Researcher: The target is a ThiamineS protein from Synergistales, possibly a single domain of it, and the binder is a nanobody. The site covers parts of the target's strands, a stretch of helix and nearby loops.

Target sequence: MYVWVTVRLKGQLCWYDKERRRELTLEATSLTVRTILQKLGIPESELYMATVDGAKTSLDQPLKDGATVELLPAIGGG

Starting nanobody: DVQLVESGGGLVQPGGSLRLSCAASGRTSGIALSGWFRQAPGKEREFVVAISGGGNTYDAVSLEGRFTISRDNAKNTVYLQINSLRPEDTAVYYCASTDIIIAPSIQRADSYDYWGQGTLVTVSS

Backbone model:
Amino acid sequence: MYVWVTVRLKGQLCWYDKERRRELTLEATSLTVRTILQKLGIPESELYMATVDGAKTSLDQPLKDGATVELLPAIGGG
Amino acid sequence: DVQLVESGGGLVQPGGSLRLSCAASGRTSGIALSGWFRQAPGKEREFVVAISGGGNTYDAVSLEGRFTISRDNAKNTVYLQINSLRPEDTAVYYCASTDIIIAPSIQRADSYDYWGQGTLVTVSS
Repeated sequence: MYVWVTVRLKGQLCWYDKERRRELTLEATSLTVRTILQKLGIPESELYMATVDGAKTSLDQPLKDGATVELLPAIGGG
Repeated sequence: DVQLVESGGGLVQPGGSLRLSCAASGRTSGIALSGWFRQAPGKEREFVVAISGGGNTYDAVSLEGRFTISRDNAKNTVYLQINSLRPEDTAVYYCASTDIIIAPSIQRADSYDYWGQGTLVTVSS
């Protein structure tokens, strides 16, 4: 069974994508925000928070098929 | 996490056929896409075919159906059947896989996380 999610890369996070895309479609047997960050090469320290369908989520929450994930970058966090 | 080992390469005559195998081991239950790439001497690695966990197959248009991918889930093995071999098919063939597909980029090598060591196919007369 496969999960399809849309991932939106806010702010400078699109620079981790080689084509600088702000929106990606991912497919896997299971997905979490953590596995998405790992696949995209985005360090967890670069992430302020993630939302799933508009609600804040944890990095390990399993994502449902059809979810929209927004990744918001850390601003001045360093 | 996942180890891929190719086998089946060798020396064949033009017009012949060959079947390559890619055995996967380790954490294989999450594999979403398996594919074959090849690299001829002096050329960049190029996409050949892929098969998704759902059984959809994708092939390079320039190869015109001479390359067929299949999978045996019981053996965690993916096969590449190469028919009507030509001298230009001489290359090292690599098996690759990924747990997460980023559509539509299945033909790019950087979309695959795990790679075998390659198996050499030489086509001569």

How do the two meet?

Modeller: All structures and effects here are computational predictions, assessed at the binding interface, rather than measurements. Numbering is sequential along each chain, with no antibody scheme.

The nanobody's CDR3 lies along a target strand, with Ile101 and Ala103 making backbone hydrogen bonds to target Glu27 and Thr25. Binder Ile100 and Ile102 lie against target Leu26, Lys39 and their neighbours. That lysine also takes hydrogen bonds from binder Thr98 and Ser111 and a salt bridge from Asp113, while binder Asp110 pairs with target Lys18.

Researcher: What happens with aspartate in place of Gly54 and leucine in place of Ala103 in the nanobody?

Modeller: Predicted affinity is about the same, so the starting design remains the current lead. Leu103 keeps the backbone bond and adds packing against target Trp4 and Thr25. In CDR2, Asp54 rests on target Tyr2, which glycine only grazes, but brings a negative charge near target Glu27. The effects may cancel.

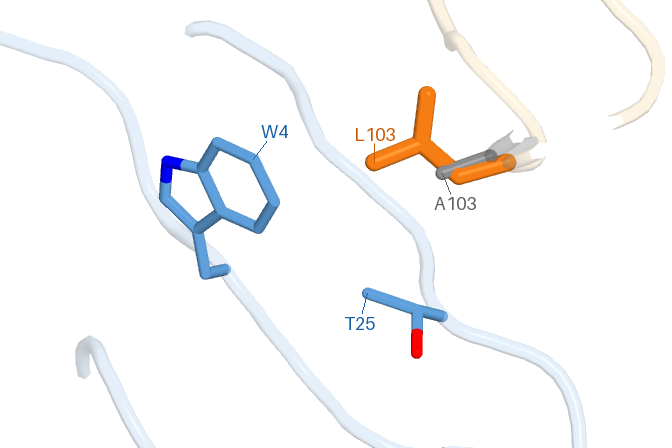
Leucine in place of Ala103 beside target Trp4 and Thr25, with the old side chain gray, the new one orange and target residues blue. Dashes in these pictures mark polar contacts in a single prediction; the description keeps to bonds found in a majority of the models.

Researcher: And leucine in place of Ala103 alone?

Modeller: Predicted affinity rises, and this mutant becomes the current lead. Alanine offers only its backbone bond to target Thr25, whereas leucine also reaches across Thr25 and Trp4, probably burying more nonpolar surface. The comparison suggests that Asp54 offsets this gain in the double mutant.

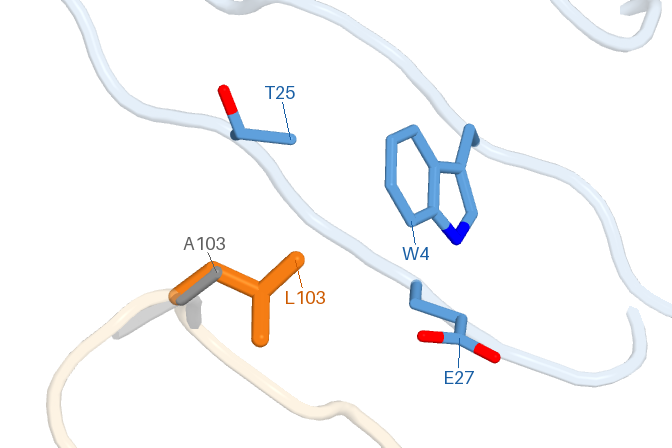
Leucine in place of Ala103, with target Trp4, Thr25 and Glu27.

Researcher: What about leucine in place of Ile100?

Modeller: Predicted affinity falls sharply, so isoleucine stays. It nestles among target Leu26, Leu31, Thr35 and Lys39, with a backbone hydrogen bond to the lysine. The mutant cannot be placed reliably on the target, so its contacts are unknown. Leucine is the same size but branches farther from the backbone, which suggests that shape matters here.

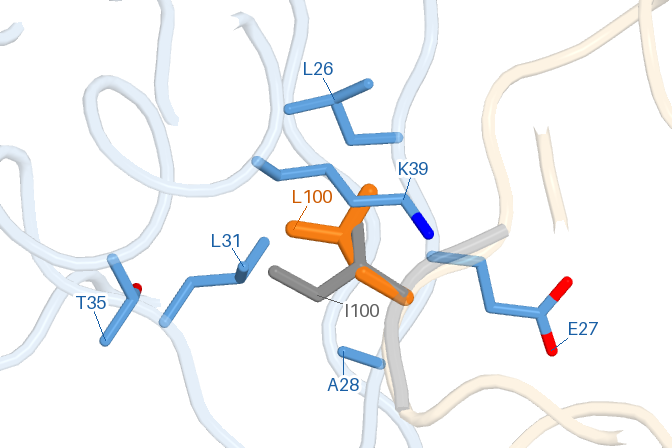
Leucine in place of Ile100, with target Leu26, Leu31, Thr35 and Lys39.

Researcher: How does phenylalanine in place of Ile100 do, together with glutamate in place of Arg108?

Modeller: There is a large fall in predicted affinity, and neither is kept. No dependable bound arrangement emerges. Arg108 only brushes target Lys18 in the current lead, so a ring too bulky for isoleucine's niche is the likelier cause, though the mutations aren't separated.

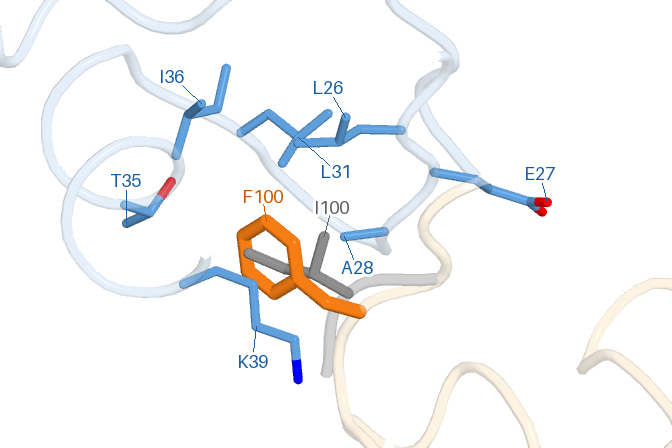
Phenylalanine in place of Ile100, with target Leu26, Leu31, Thr35, Ile36 and Lys39.

Researcher: And lysine in place of Asp99?

Modeller: Predicted affinity holds steady, and Asp99 stays. Either residue only skims target Glu27 and Ala28, so the reversed charge apparently finds no close partner. Elsewhere, binder Ala32 meets target Tyr2 and binder Arg108 pairs with target Glu19, without evident benefit.

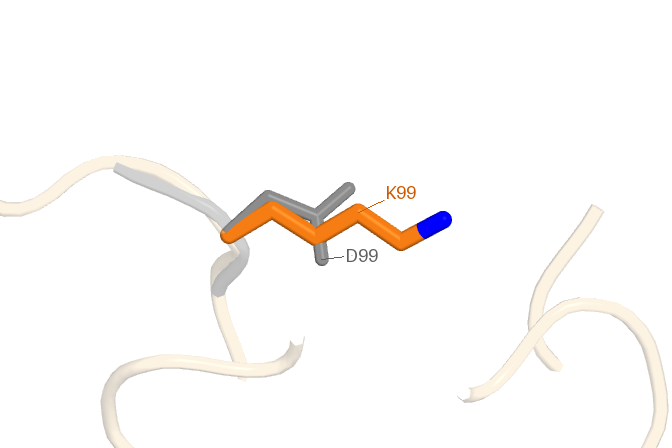
Lysine in place of Asp99, with no target residue near enough to draw.

Researcher: What does proline in place of Gly53 do?

Modeller: It leaves predicted affinity essentially unchanged and isn't carried forward. Proline lies against target Tyr2, which glycine hardly reaches in the current lead. Backbone hydrogen bonds also appear between binder Ala32 and target Tyr2, and between binder Leu103 and target Arg21. Extra contacts don't necessarily improve a design.

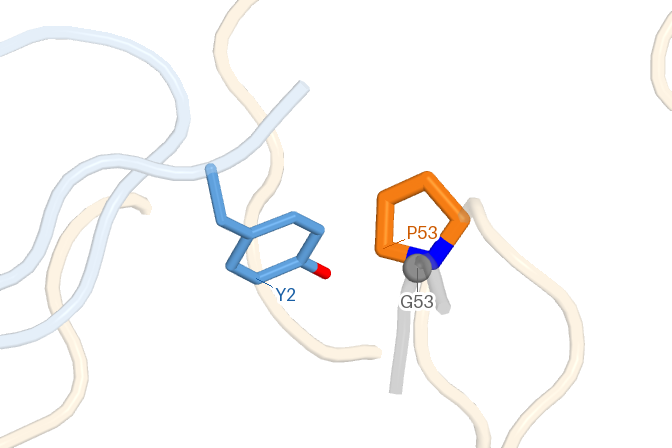
Proline in place of Gly53, beside target Tyr2.

Researcher: In CDR1, what about leucine in place of Ser29?

Modeller: Predicted affinity barely moves, so serine remains. Both residues make only glancing contact with target Thr29, leaving the larger hydrophobic side chain with seemingly nothing to cover.

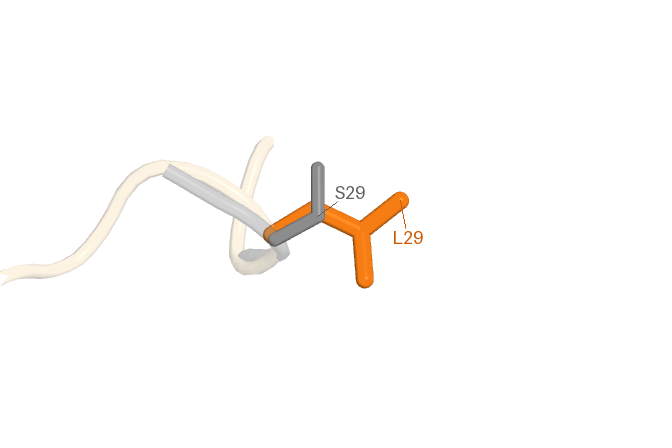
Leucine in place of Ser29, with no target residue close enough to show.

Researcher: And proline in place of Ala32?

Modeller: Predicted affinity falls, and the current lead keeps alanine. Ala32 sits at the fringe of target Tyr2, Glu27 and Ala28, while proline presses against Tyr2 and Ala28. Those contacts don't explain the loss. Proline's restricted backbone might suit CDR1 poorly.

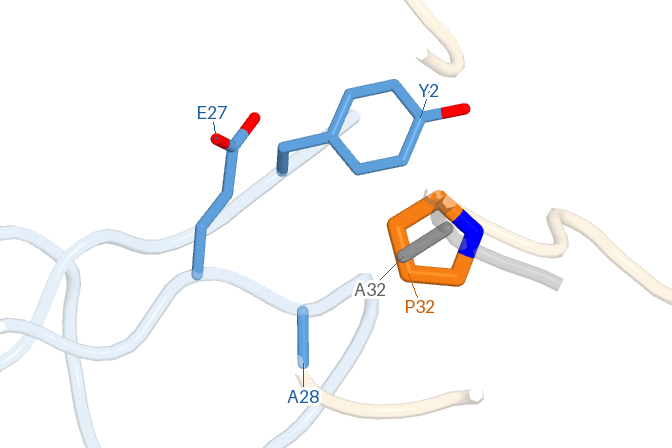
Proline in place of Ala32, with target Tyr2, Glu27 and Ala28.

Researcher: What comes of arginine in place of Thr98 with leucine in place of Ile100?

Modeller: Predicted affinity falls steeply, and both are set aside. The original residues each engage target Lys39, Thr98 through a hydrogen bond, but the mutant has no trustworthy placement. Arginine could repel that lysine, yet Leu100 alone already causes a large fall, so arginine's effect is unknown.

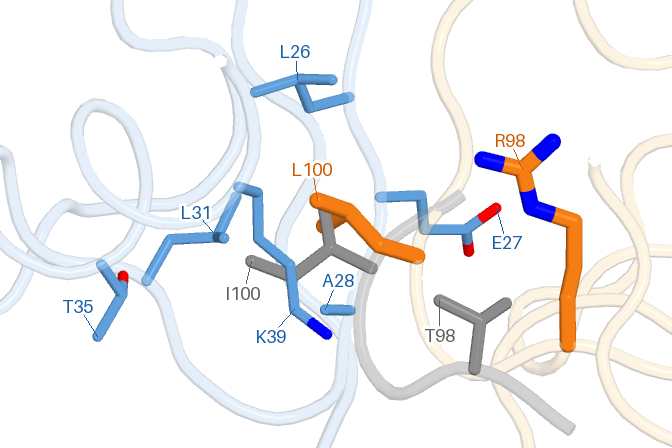
Leucine in place of Ile100 and arginine in place of Thr98, with target Leu26, Leu31, Thr35 and Lys39.

Researcher: How about glutamine in place of Ala32 with phenylalanine in place of Leu103?

Modeller: This mutant's predicted affinity falls, so Ala32 and Leu103 stay. Phenylalanine retains leucine's contacts with target Trp4 and Thr25, including the backbone bond. Gln32 settles against target Ala28, and binder Arg108 gains a salt bridge to target Glu19. Nothing there accounts for the fall, and either mutation could be responsible.

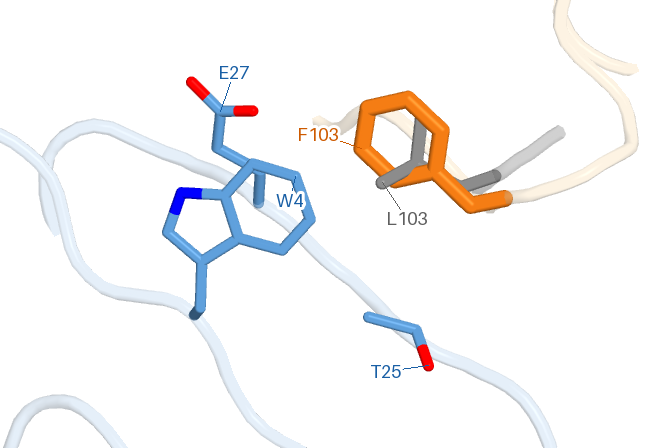
Phenylalanine in place of Leu103, with target Trp4, Thr25 and Glu27.

Researcher: And glycine in place of Ser29?

Modeller: There is no real change in predicted affinity, and the current lead stands. Glycine, like serine, scarcely meets target Thr29. Since neither enlarging nor removing the side chain matters much, this position seems peripheral.

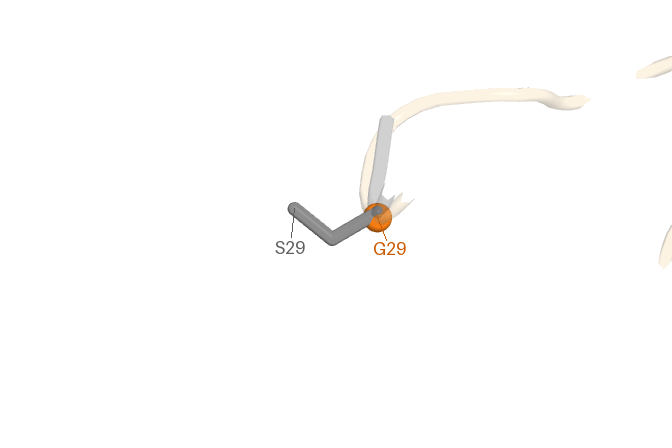
Glycine in place of Ser29, with no target residue within drawing range.

Researcher: What does valine in place of Ile102 do?

Modeller: Predicted affinity stays level, and isoleucine is retained. Valine touches the same target residues, Leu24, Leu26 and Lys39, and binder Leu103 gains a backbone hydrogen bond to target Arg21. Valine shares isoleucine's branching next to the backbone, which may be why it fits despite being smaller.

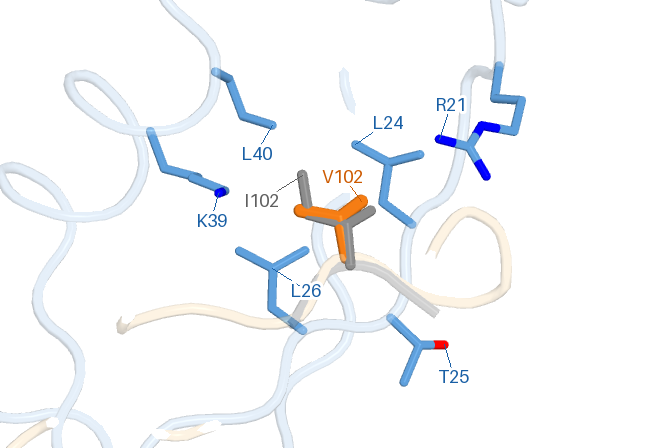
Valine in place of Ile102, with target Arg21, Leu24, Leu26 and Lys39.

Researcher: What about leucine in place of Ile100 with glutamine in place of Ser105?

Modeller: Predicted affinity falls a long way, and neither is adopted. Leu100 still touches target Leu26, Leu31 and Lys39, but loses the contact with Thr35 and the backbone bond to Lys39. Gln105 lies against target Arg21 and hydrogen bonds to it, where serine only comes near. Given its effect alone, leucine probably drives the loss.

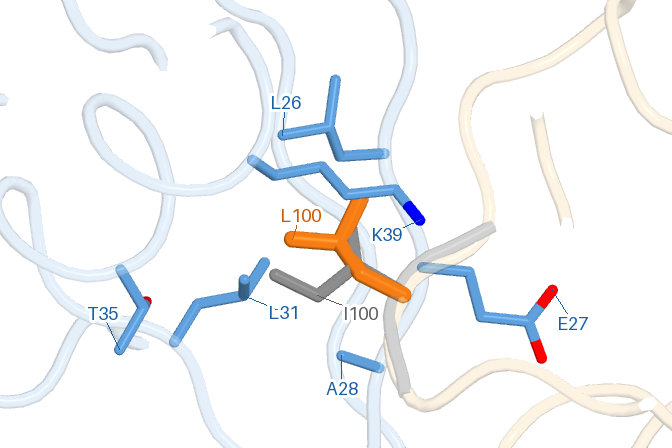
Leucine in place of Ile100, among target Leu26, Leu31, Thr35 and Lys39.

Researcher: And threonine in place of Ser34 with aspartate in place of Ser105?

Modeller: Predicted affinity rises, and both join Leu103 in the current lead. Ser105 only grazes target Glu19 and Arg21, whereas Asp105 forms a salt bridge with Arg21, despite sitting near target Asp17. Binder Arg108 also pairs with Glu19, while binder Ile102 loses touch with target Leu24. Neither residue at position 34 contacts the target consistently. The Arg21 bridge is a plausible cause, but an indirect effect of Thr34 can't be excluded.

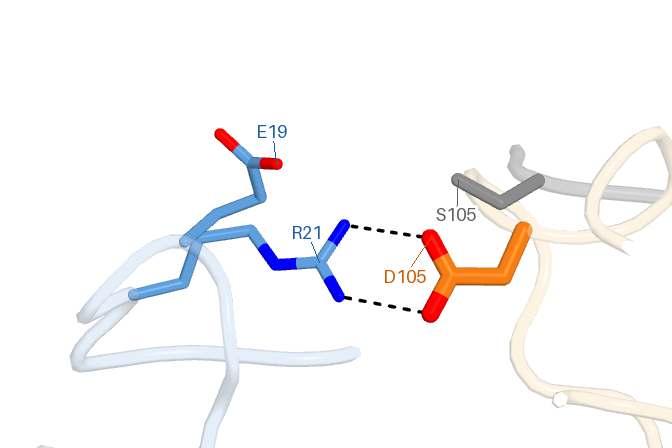
Aspartate in place of Ser105, with target Glu19 and Arg21.

Researcher: How does proline in place of Asp110 fare?

Modeller: Predicted affinity is much the same, and aspartate stays. Proline gives up both the packing and the salt bridge with target Lys18. That pairing apparently adds little, perhaps because water competes well for charges on a loop.

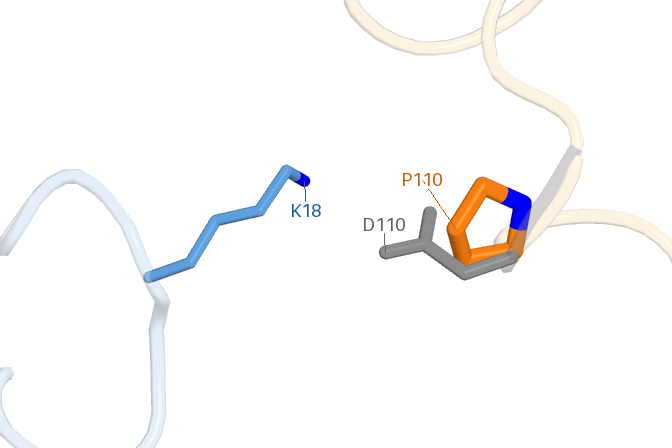
Proline in place of Asp110, with target Lys18.

Researcher: And threonine in place of Ser111?

Modeller: It makes little difference to predicted affinity and isn't kept. The hydrogen bond with target Lys39 involves the backbone and survives the swap. Binder Arg108 loses its bridge to target Glu19, and binder Asp110 its packing against target Lys18, at no apparent cost.

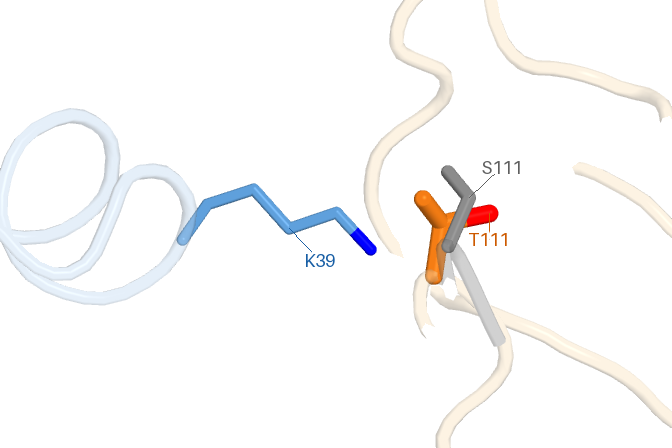
Threonine in place of Ser111, beside target Lys39.

Researcher: What happens with aspartate in place of Gly54 and glutamate in place of Ile101?

Modeller: Predicted affinity falls heavily, so the current lead is unchanged. Glu101 keeps the backbone bond to target Glu27 but loses isoleucine's packing there, and both new carboxylates sit near that acidic residue. Binder Ile31 gains a backbone bond to target Tyr2, while binder Asp110 loses packing against target Lys18. Repulsion and lost packing at Glu27 are likely explanations, though each mutation's share is uncertain.

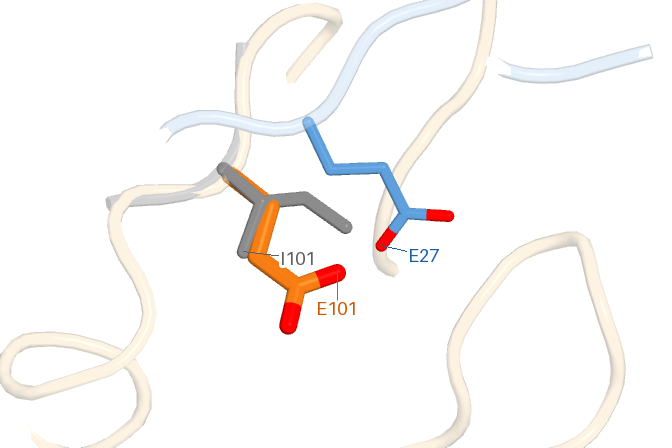
Glutamate in place of Ile101, beside target Glu27.

Researcher: What about glutamate in place of Asp105 with glycine in place of Asp113?

Modeller: The fall in predicted affinity is large, and both aspartates stay. Gly113 has no side chain to form the salt bridge with target Lys39. Glu105 still pairs with target Arg21, now lying against it too, and remains near target Asp17. Binder Ile102 regains target Leu24, and binder Asp110 loses packing against target Lys18. The missing Lys39 bridge is the obvious suspect, but this mutant alone can't establish that.

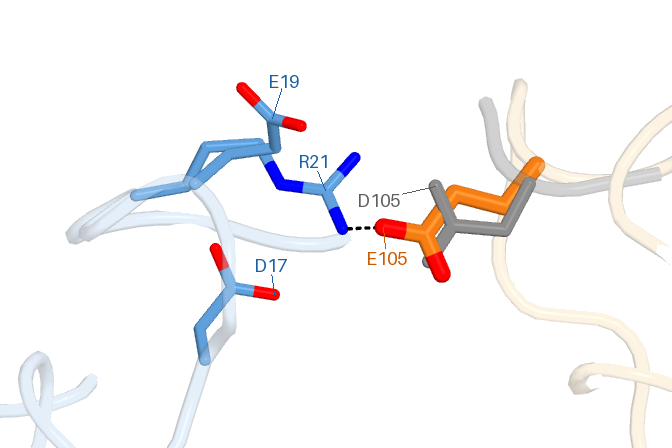
Glutamate in place of Asp105, with target Asp17, Glu19 and Arg21.

Researcher: And glutamate in place of Asp105 by itself?

Modeller: Predicted affinity falls, so Asp105 is retained. The bridge to target Arg21 persists and binder Ile102 regains target Leu24, but the longer side chain puts its charge near target Glu19 instead of Asp17, perhaps a less comfortable position. The fall is smaller than in the double mutant, suggesting that losing Asp113 carries its own cost.

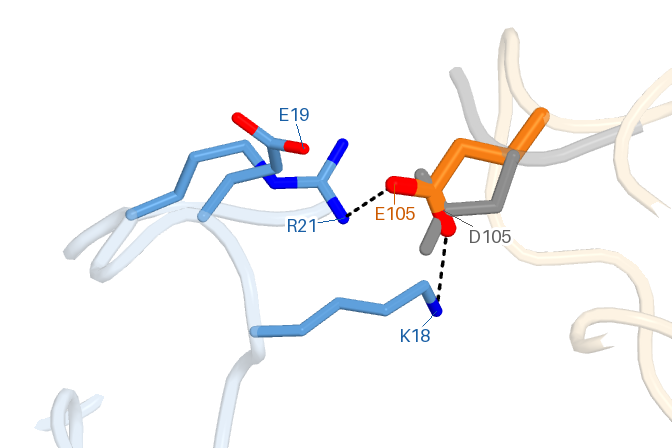
Glutamate in place of Asp105, with target Lys18, Glu19 and Arg21.

Researcher: Which design comes out best overall?

Modeller: The one with threonine in place of Ser34, leucine in place of Ala103 and aspartate in place of Ser105. Its predicted affinity is far above the starting nanobody's, and its interface is modelled with confidence.

Final nanobody: DVQLVESGGGLVQPGGSLRLSCAASGRTSGIALTGWFRQAPGKEREFVVAISGGGNTYDAVSLEGRFTISRDNAKNTVYLQINSLRPEDTAVYYCASTDIIILPDIQRADSYDYWGQGTLVTVSS

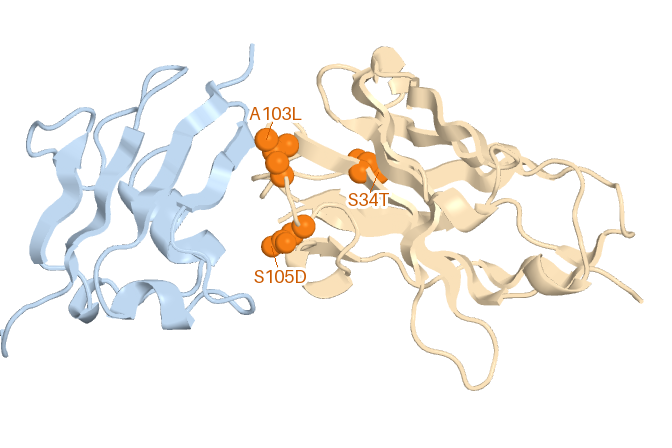
The whole final complex, with the target pale blue, the binder pale orange and side chains that differ from the start as orange spheres.

Researcher: So what does this target want from a binder?

Modeller: The predictions favor a CDR3 that pairs its backbone with target Thr25 and Glu27 and carries hydrophobic side chains at binder positions 100 to 103. Position 100 calls for isoleucine, fitted between the target's strand and helix. Isoleucine also suits 101, either isoleucine or valine serves at 102, and leucine at 103 reaches target Trp4.

Around that core, they favor binder Asp113 and Thr98 facing target Lys39, and aspartate over glutamate at binder position 105, facing target Arg21. Binder Thr34 accompanies Asp105, with its own contribution unresolved. The mutations at binder positions 29, 53, 99, 110 and 111 make little difference.

They argue against leucine and probably phenylalanine at binder position 100, proline at 32, removing the charge at 113, and placing acidic side chains near target Glu27.